The binder covers a mostly helical patch on a tautomerase family protein from Pseudonocardiaceae. Two stretches of the target chain meet there. One offers proline, methionine and alanine side chains flanked by charged residues, and the other a serine and a glutamate where a helix gives way to a short loop. The binder is a nanobody (VHH) of 115 residues. All structures and binding outcomes here are computed predictions, and none was measured in an experiment.

Target sequence: MPFVRITLSTDRPEPMRAAVAEGVRSALVSALGVPPDDRFQIVDAQPASAFHVDRHFLDGDRRDPVVVEITLTRGRTREMKLALYQAVVANLSEAGVRPDDVLILLRETEREDWSLGGGKMQLLDEDLIRKYGWSPAQD

Starting nanobody: QVQLQESGGGLVQAGGSLRLSCAVSGIPVSAAALYWYRQAPGKQRELVAIILLDGKAFYADSAKGRFTISRDNTKNTVYLQMDNLKPEDTAVYYCNAQKEYVQYWGQGTQVTVSS

Predicted structure:
């Protein structure tokens, strides 16, 4: 059940922005085993002037940043996280995004930190966990 | 060496259809993301369609529902099927492939849609 916010500039054309969103979805599937239909994303297109990013930090070259914020439950290993980052960069390159332009922030949370409708804690509901096959401890 | 060659452009009446082809050499079309761009007189070049490595396609709003990007891995060719053409679709159409962050362009094919 990862939630994704993708922030990128309006200088990137619409089909490219859609391809970026798909690239992140596909990376979550391949790297973390997220179900293909489990998609919660907001694409936030902003003027290029809204981006205040250190262009050359860590000897990189950030020309047109794409910021990918992924919120998910705890339980993924360092190796799975690295695989996720690499898959995101590879998939976004298909949409014309340079590797140095990809910034990824992974935010780990507890199951109780999620309310997915109606003000309820669905990730703690034993009937829903059983129904959807969520990991009881580590998803 | 990567090379792209477009064909299939021409003059067509509004409401008609046209199929553009882009023959690719130097890489398999299955190993690259492939793009169609167009440039109308006096306008900036615009992205029309993308096909990703897994075959998923994305379109500009002006093309959705009317244009279809596809590829044939055995012929190493990418296509743009254009249906219900409008005079505003008049442009030079360019095929583009990206490999390792380098873009390769065809020379373009003229599409002219008469009213």
């Amino acid at each position: 059940m990862p939630f994704v916010r993708i922030t990128l500039s309006t200088d990137r054309p619409e089909p490219m922005r859609a391809a970026v969103a798909e690239g992140v979805r596909s990376a979550l599937v391949s790297a973390l085993g997220v179900p293909p239909d489990d998609r919660f994303q907001i694409v936030d297109a902003q003027p290029a002037s809204a981006f205040h990013v250190d262009r050359h930090f860590l000897d990189g070259d950030r020309r047109d940043p794409v910021v990918v914020e992924i919120t998910l439950t705890r339980g993924r290993t360092r190796e799975m996280k690295l695989a996720l980052y690499q898959a995101v960069v590879a998939n976004l390159s298909e949409a014309g995004v340079r590797p140095d332009d990809v910034l990824i922030l992974l935010r780990e949370t507890e199951r109780e930190d999620w309310s997915l409708g109606g003000g309820k804690m669905q990730l703690l509901d034993e009937d829903l966990i059983r129904k959807y096959g969520w990991s009881p401890a580590q998803d | 060496q990567v090379q792209l060659q477009e064909s299939g452009g021409g003059l067509v009446q509004a409401g008609g259809s046209l199929r553009l082809s882009c023959a690719v050499s130097g890489i398999p079309v299955s190993a690259a993301a492939l793009y169609w761009y167009r440039q109308a007189p006096g306008k900036q070049r615009e992205l029309v369609a993308i096909i990703l490595l897994d075959g998923k396609a994305f379109y500009a709003d002006s093309a959705k529902g009317r244009f279809t990007i596809s590829r044939d891995n055995t012929k190493n060719t990418v296509y743009l099927q254009m249906d219900n053409l409008k005079p505003e679709d008049t442009a030079v159409y360019y095929c583009n492939a990206q490999k390792e962050y380098v873009q390769y362009w065809g020379q373009g094919t003229q599409v002219t849609v008469s009213s």

Residues are numbered sequentially along each chain, not by an antibody scheme. Each trial makes one or more swaps in the parent sequence, meaning the best binder so far.

Q: Trial 1 makes L52F/Y101Q. Binder L52, in CDR2, rests against target A19 and E94, while Y101, in CDR3, lies on target S93, R98 and P99. What happens?

A: Predicted binding is far weaker, and the parent sequence stays. The variant cannot be placed reliably on the target, so its contacts are unknown. Phenylalanine may crowd the leucine's site, or glutamine may be a poor substitute for a broad ring.

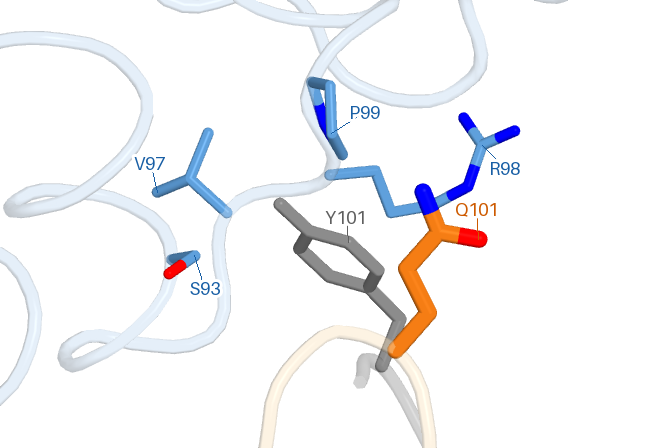
Y101Q overlaid on the parent's pose beside target S93, V97, R98 and P99, with the old side chain gray, the new one orange and target residues blue. Throughout, dashed lines are the polar contacts of just the one model drawn; a bond that most other predictions lack is treated as absent in the text.

Q: Trial 2 is F58L/Y59R/Y101F. In CDR2, F58 covers target P15, A18, A19 and E22, and Y59 grazes target E14 and P15. Binder Y101 meets target S93, R98 and P99. How does the variant fare?

A: It comes out far behind in the prediction, with no dependable binding position. The cause could be reduced coverage at 58, the added charge at 59 or the missing hydroxyl at 101.

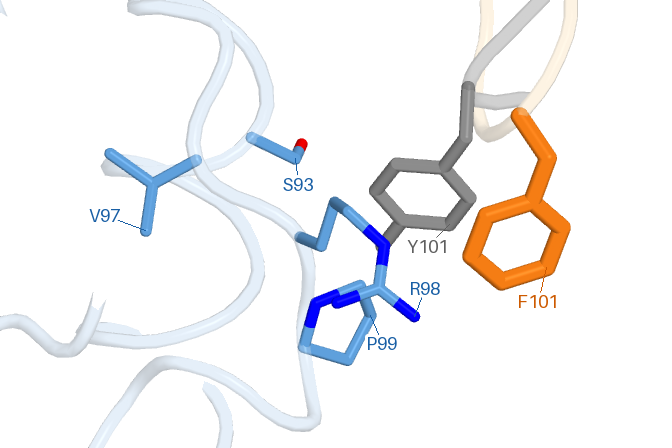
Y101F overlaid on the parent's pose, with target S93, V97, R98 and P99.

Q: Trial 3 makes A33D/Y101F, pairing that same CDR3 swap with one in CDR1, where A33 sits against target E94. What is the result?

A: Predicted binding is much weaker, and no trustworthy complex emerges. An aspartate beside target E94 would plausibly be repelled, though Y101F may share the blame.

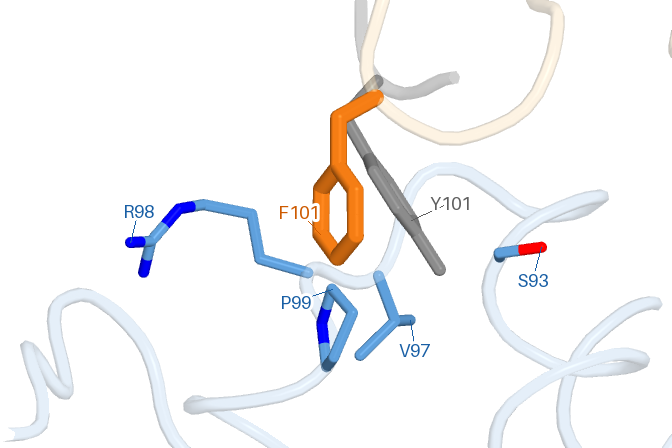
Y101F from this variant on the parent's pose, near target S93, V97, R98 and P99.

Q: Trial 4 tests P28A, at a CDR1 proline with no lasting target contact. Does the prediction move?

A: It is about level, and the swap is not kept. Alanine also stays clear of the target, and the loop apparently does not depend on proline's rigidity here.

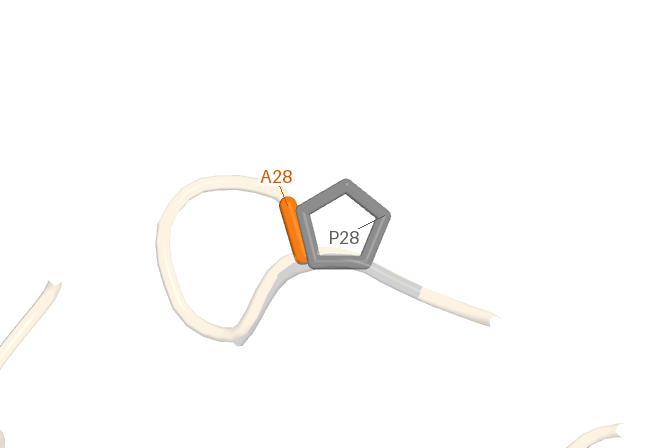
P28A, with no target residue near enough to draw.

Q: Trial 5 brings A33H/Y35N to CDR1. Binder A33 touches target E94, and Y35 hydrogen bonds to the backbone of target E94 and G96. What follows?

A: The pair falls far behind in the prediction, and its placement is uncertain. Histidine may be too large for the alanine's space, and asparagine is probably too short to reach the same backbone atoms.

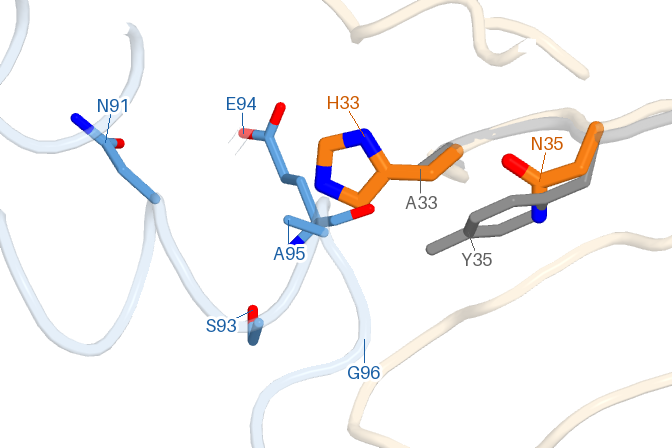
A33H/Y35N overlaid on the parent's pose, with target N91, S93, E94, A95 and G96.

Q: Trial 6 is I50E alone. This CDR2 isoleucine nestles against target P15 and M16. How does glutamate compare?

A: Predicted binding is far weaker, with no convincing fit. The likely cost is burying a carboxylate against nonpolar side chains that cannot replace the water it gives up.

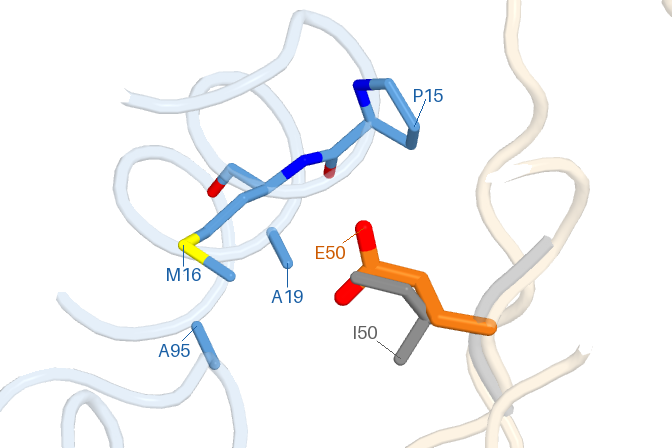
I50E on the parent's pose, among target P15, M16, A19 and A95.

Q: Trial 7 combines A33N/Y35R/I50Y. The old residues contact, respectively, target E94, the backbone of E94 and G96, and P15 and M16. Where does the combination land?

A: It lands well behind in the prediction and has no reliable pose. Each swap adds length or bulk within the interface, so crowding is plausible, but none can be singled out.

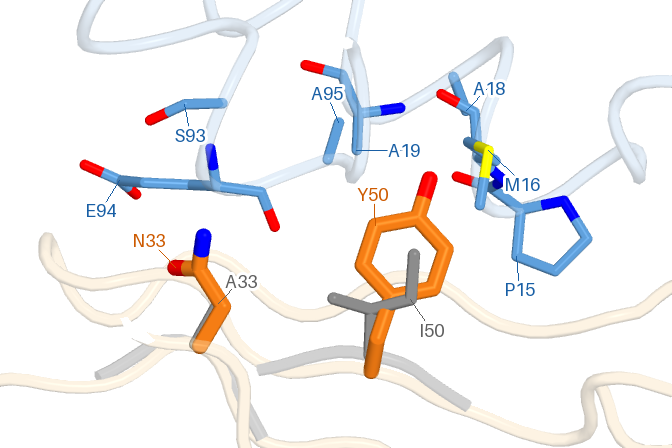
A33N/I50Y on the parent's pose, with target P15, M16, A18, A19, S93, E94 and A95.

Q: Trial 8 makes F58V/Q98L/V102K. Binder F58 spans target P15, A18, A19 and E22. In CDR3, Q98 hydrogen bonds to the backbone of target S93, and V102 has no steady partner. What is the effect?

A: Predicted binding is much weaker, and the new contacts cannot be determined. Valine covers less surface than phenylalanine, and a leucine side chain cannot hydrogen bond. Either loss might matter, as might the added lysine.

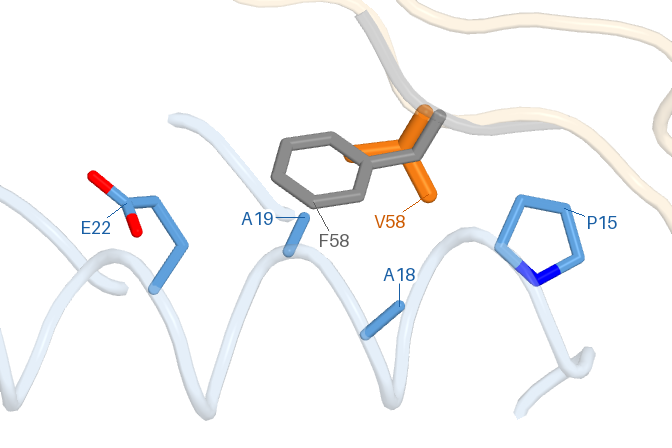
F58V overlaid on the parent's pose, with target P15, A18, A19 and E22.

Q: Trial 9 makes I50L/Q98R, changing the isoleucine on target P15 and M16 and the glutamine bonded to the backbone of target S93. What happens?

A: Predicted binding is stronger, and both swaps enter the parent sequence. Binder L50 keeps target P15 but not M16, and binder R98 leans on target G96 in place of the old hydrogen bond. Leucine preserves a nonpolar contact, while arginine may suit the negative charge of nearby target E94. Their contributions cannot be separated.

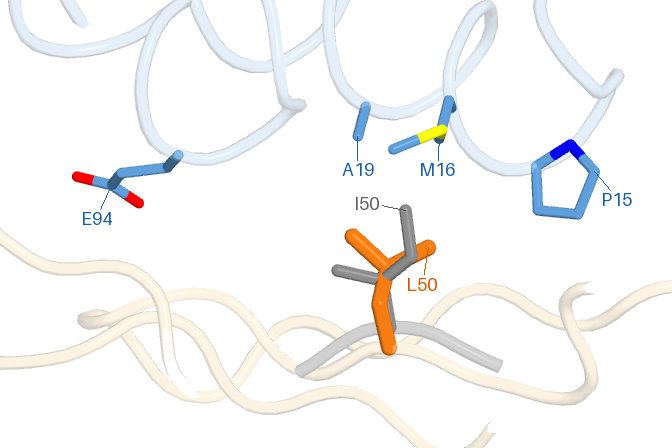
I50L with target P15, M16, A19 and E94.

Q: Trial 10 is Y59R/Y101M. Binder Y59 brushes target E14 and P15, and Y101 now rests on target S93 and P99. How does this pair do?

A: It trails far behind in the prediction, without a credible pose. Flexible methionine may not reproduce the flat contact of a ring, although arginine at 59 could also be responsible.

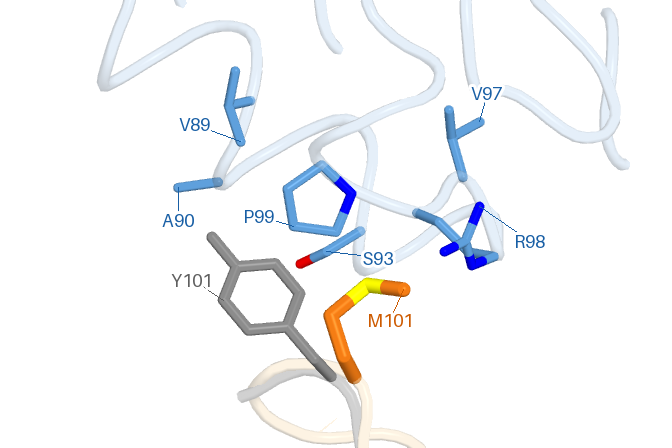
Y101M on the parent's pose, with target V89, A90, S93, V97, R98 and P99.

Q: Trial 11 tests A33K/K56E. Binder A33 abuts target E94, while K56, in CDR2, forms a salt bridge with target E22 and lies near the positive target R25. What do the new charges do?

A: Predicted binding becomes far weaker, leaving no dependable complex. Glutamate at 56 might attract target R25, but it would face a like charge in E22. Lysine at 33 could complement target E94 yet be too bulky to fit.

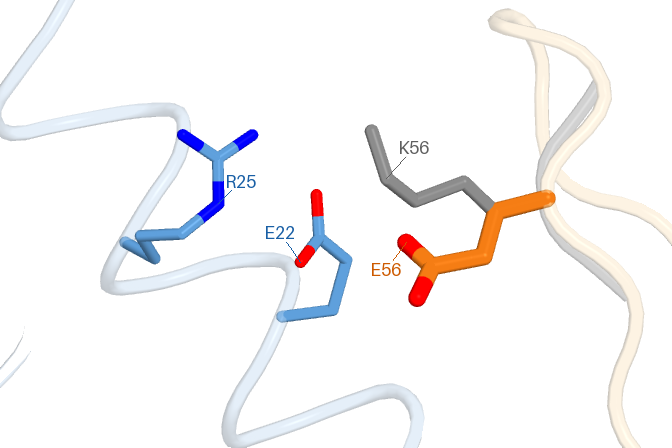
K56E overlaid on the parent's pose, beside target E22 and R25.

Q: Trial 12 is Y35E alone. In the parent sequence, this tyrosine touches target M16 and hydrogen bonds to the backbone of target E94. What is the outcome?

A: The variant comes out far behind in the prediction. Binder E35 only skims target M16. Binder A33 loses target E94 and L52 loses target A19, though Y101 gains target R98. A negative charge near both M16 and E94 of the target probably unsettles this region.

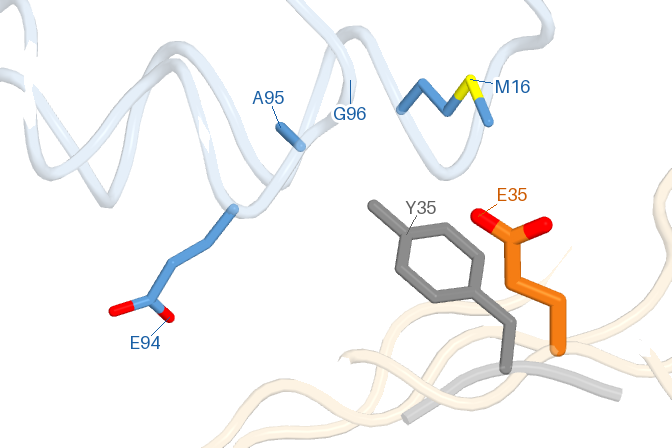
Y35E with target M16, E94, A95 and G96.

Q: Trial 13 makes L34N/E100K/Q103E, the first in CDR1 and the others in CDR3. None of the old residues touches the target consistently. Does the prediction move?

A: The variant comes out ahead in the prediction, and all three swaps are carried forward. Binder K100 just grazes target S93, while N34 and E103 find no steady partner. The contacts do not explain the gain.

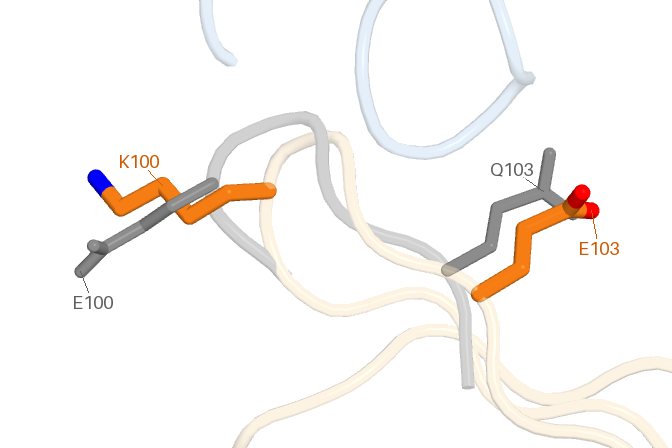
E100K/Q103E, with no target residue close enough to draw.

Q: Trial 14 tests L53F. This CDR2 leucine lies against target E94 and hydrogen bonds to it through its own backbone. How does a ring compare?

A: Predicted binding is much weaker, so leucine stays. Binder F53 retains both the hydrogen bond and the packing, which leaves the loss unexplained by the contacts.

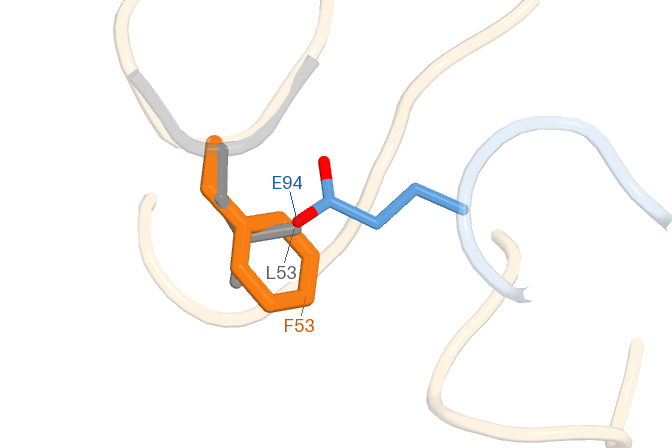
L53F beside target E94.

Q: Trial 15 is D54N, at a CDR2 aspartate close to the similarly charged target E22. What is the result?

A: Predicted binding is stronger, and the swap joins the parent sequence. Binder N54 hydrogen bonds to target E22, which binder L52 now touches too. The likely reason is that an amide of nearly the same size removes the repulsion and supplies a hydrogen bond donor.

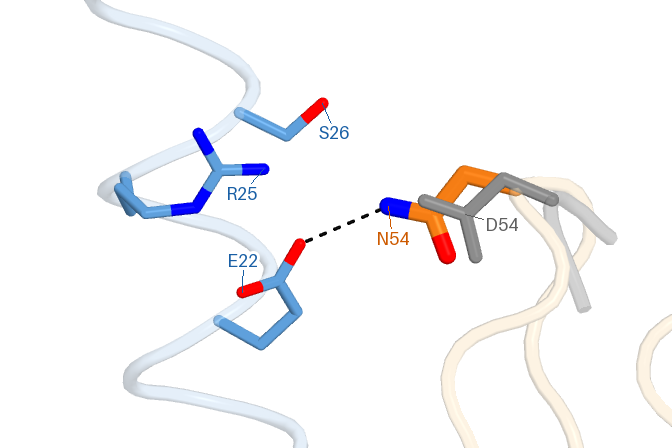
D54N with target E22, R25 and S26.

Q: Trial 16 combines Y35F/N54L/Y101D. Binder Y35 contacts target M16 and the E94 backbone, N54 bonds to target E22, and Y101 lies on target S93 and P99. How does it fare?

A: It falls far behind in the prediction. Binder F35 only brushes target E94 and A95, and L54 and D101 hold no steady contact. Binder L50 gains target A19, L52 trades target E22 for A95, and binder R98 loses its contact with target E94. Losing the hydrogen bonds and the ring at 101 probably outweighs the new packing.

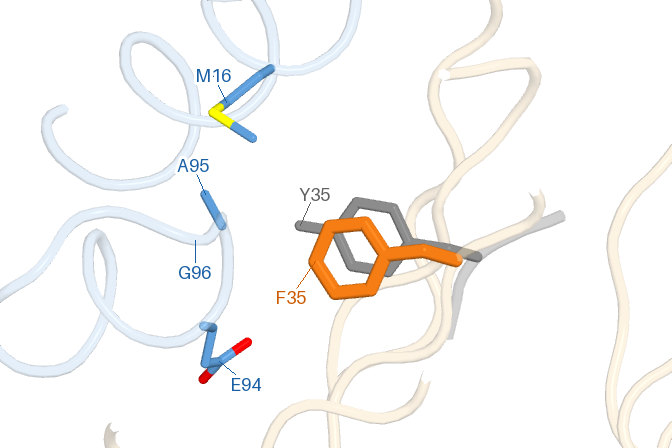
Y35F with target M16, E94, A95 and G96.

Q: Trial 17 is Y35T, replacing the tyrosine that meets target M16 and the E94 backbone. What does threonine do?

A: Predicted binding is about unchanged, and the parent sequence keeps tyrosine. Binder T35 has no lasting contact and L50 loses target P15, but the K100 backbone now bonds to target S93 and Y101 reaches target V89. These gains may compensate. Tyrosine thus appears dispensable here, suggesting that Y35E suffers mainly from its charge, although the two trials have different parents.

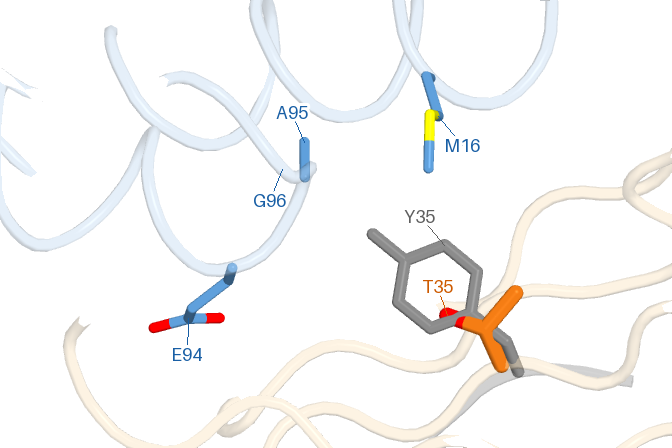
Y35T with target M16, E94, A95 and G96.

Q: Trial 18 makes L50I/N54D, restoring two starting residues. Binder L50 touches target P15, and N54 hydrogen bonds to target E22. What happens?

A: Predicted binding is weaker, and neither swap is kept. Binder I50 regains target M16, but D54 again sets a negative charge near target E22, which loses its contact with binder L52 and its salt bridge to binder K56. Given trial 15, renewed repulsion is the likelier cause.

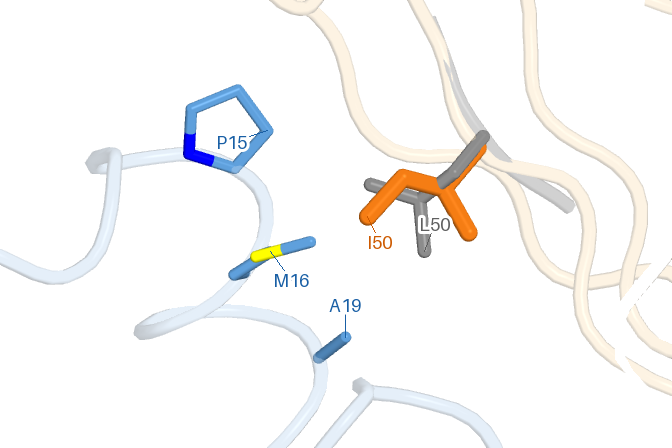
L50I with target P15, M16 and A19.

The best design overall comes from trial 15. It carries L34N/I50L/D54N/Q98R/E100K/Q103E, its predicted binding is far stronger than that of the starting nanobody, and its interface is modelled with confidence.

Final nanobody: QVQLQESGGGLVQAGGSLRLSCAVSGIPVSAAANYWYRQAPGKQRELVALILLNGKAFYADSAKGRFTISRDNTKNTVYLQMDNLKPEDTAVYYCNARKKYVEYWGQGTQVTVSS

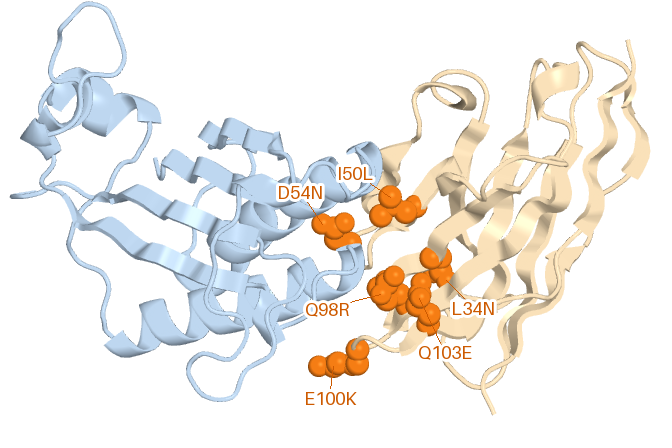
The whole final complex, with the target pale blue, the binder pale orange and side chains that differ from the start as orange spheres.

Against this target, the predictions favor nonpolar cover for the helix bearing P15, M16, A18 and A19. The binder supplies it through framework L47 and CDR2 L50, L52 and F58. Position 50 accepts leucine or isoleucine but not glutamate. Around target E22, the predictions favor a neutral hydrogen bond donor at binder 54, the only gain traced to a single swap, alongside the salt bridge from binder K56.

On the target stretch from S93 to P99, the favored binder has a small A33, leucine at 53, arginine at 98 and tyrosine at 101. Binder Y35 links the two stretches, though threonine does about as well. Every variant that changes binder A33, K56, F58 or Y101 falls far behind in the prediction, but always with other swaps present, so keeping them is prudent rather than proven necessary. The clearest things to avoid in the binder, according to the predictions, are phenylalanine at 53 and acidic side chains at 35, 50 and 54, where they face nonpolar surface or the target's own glutamates.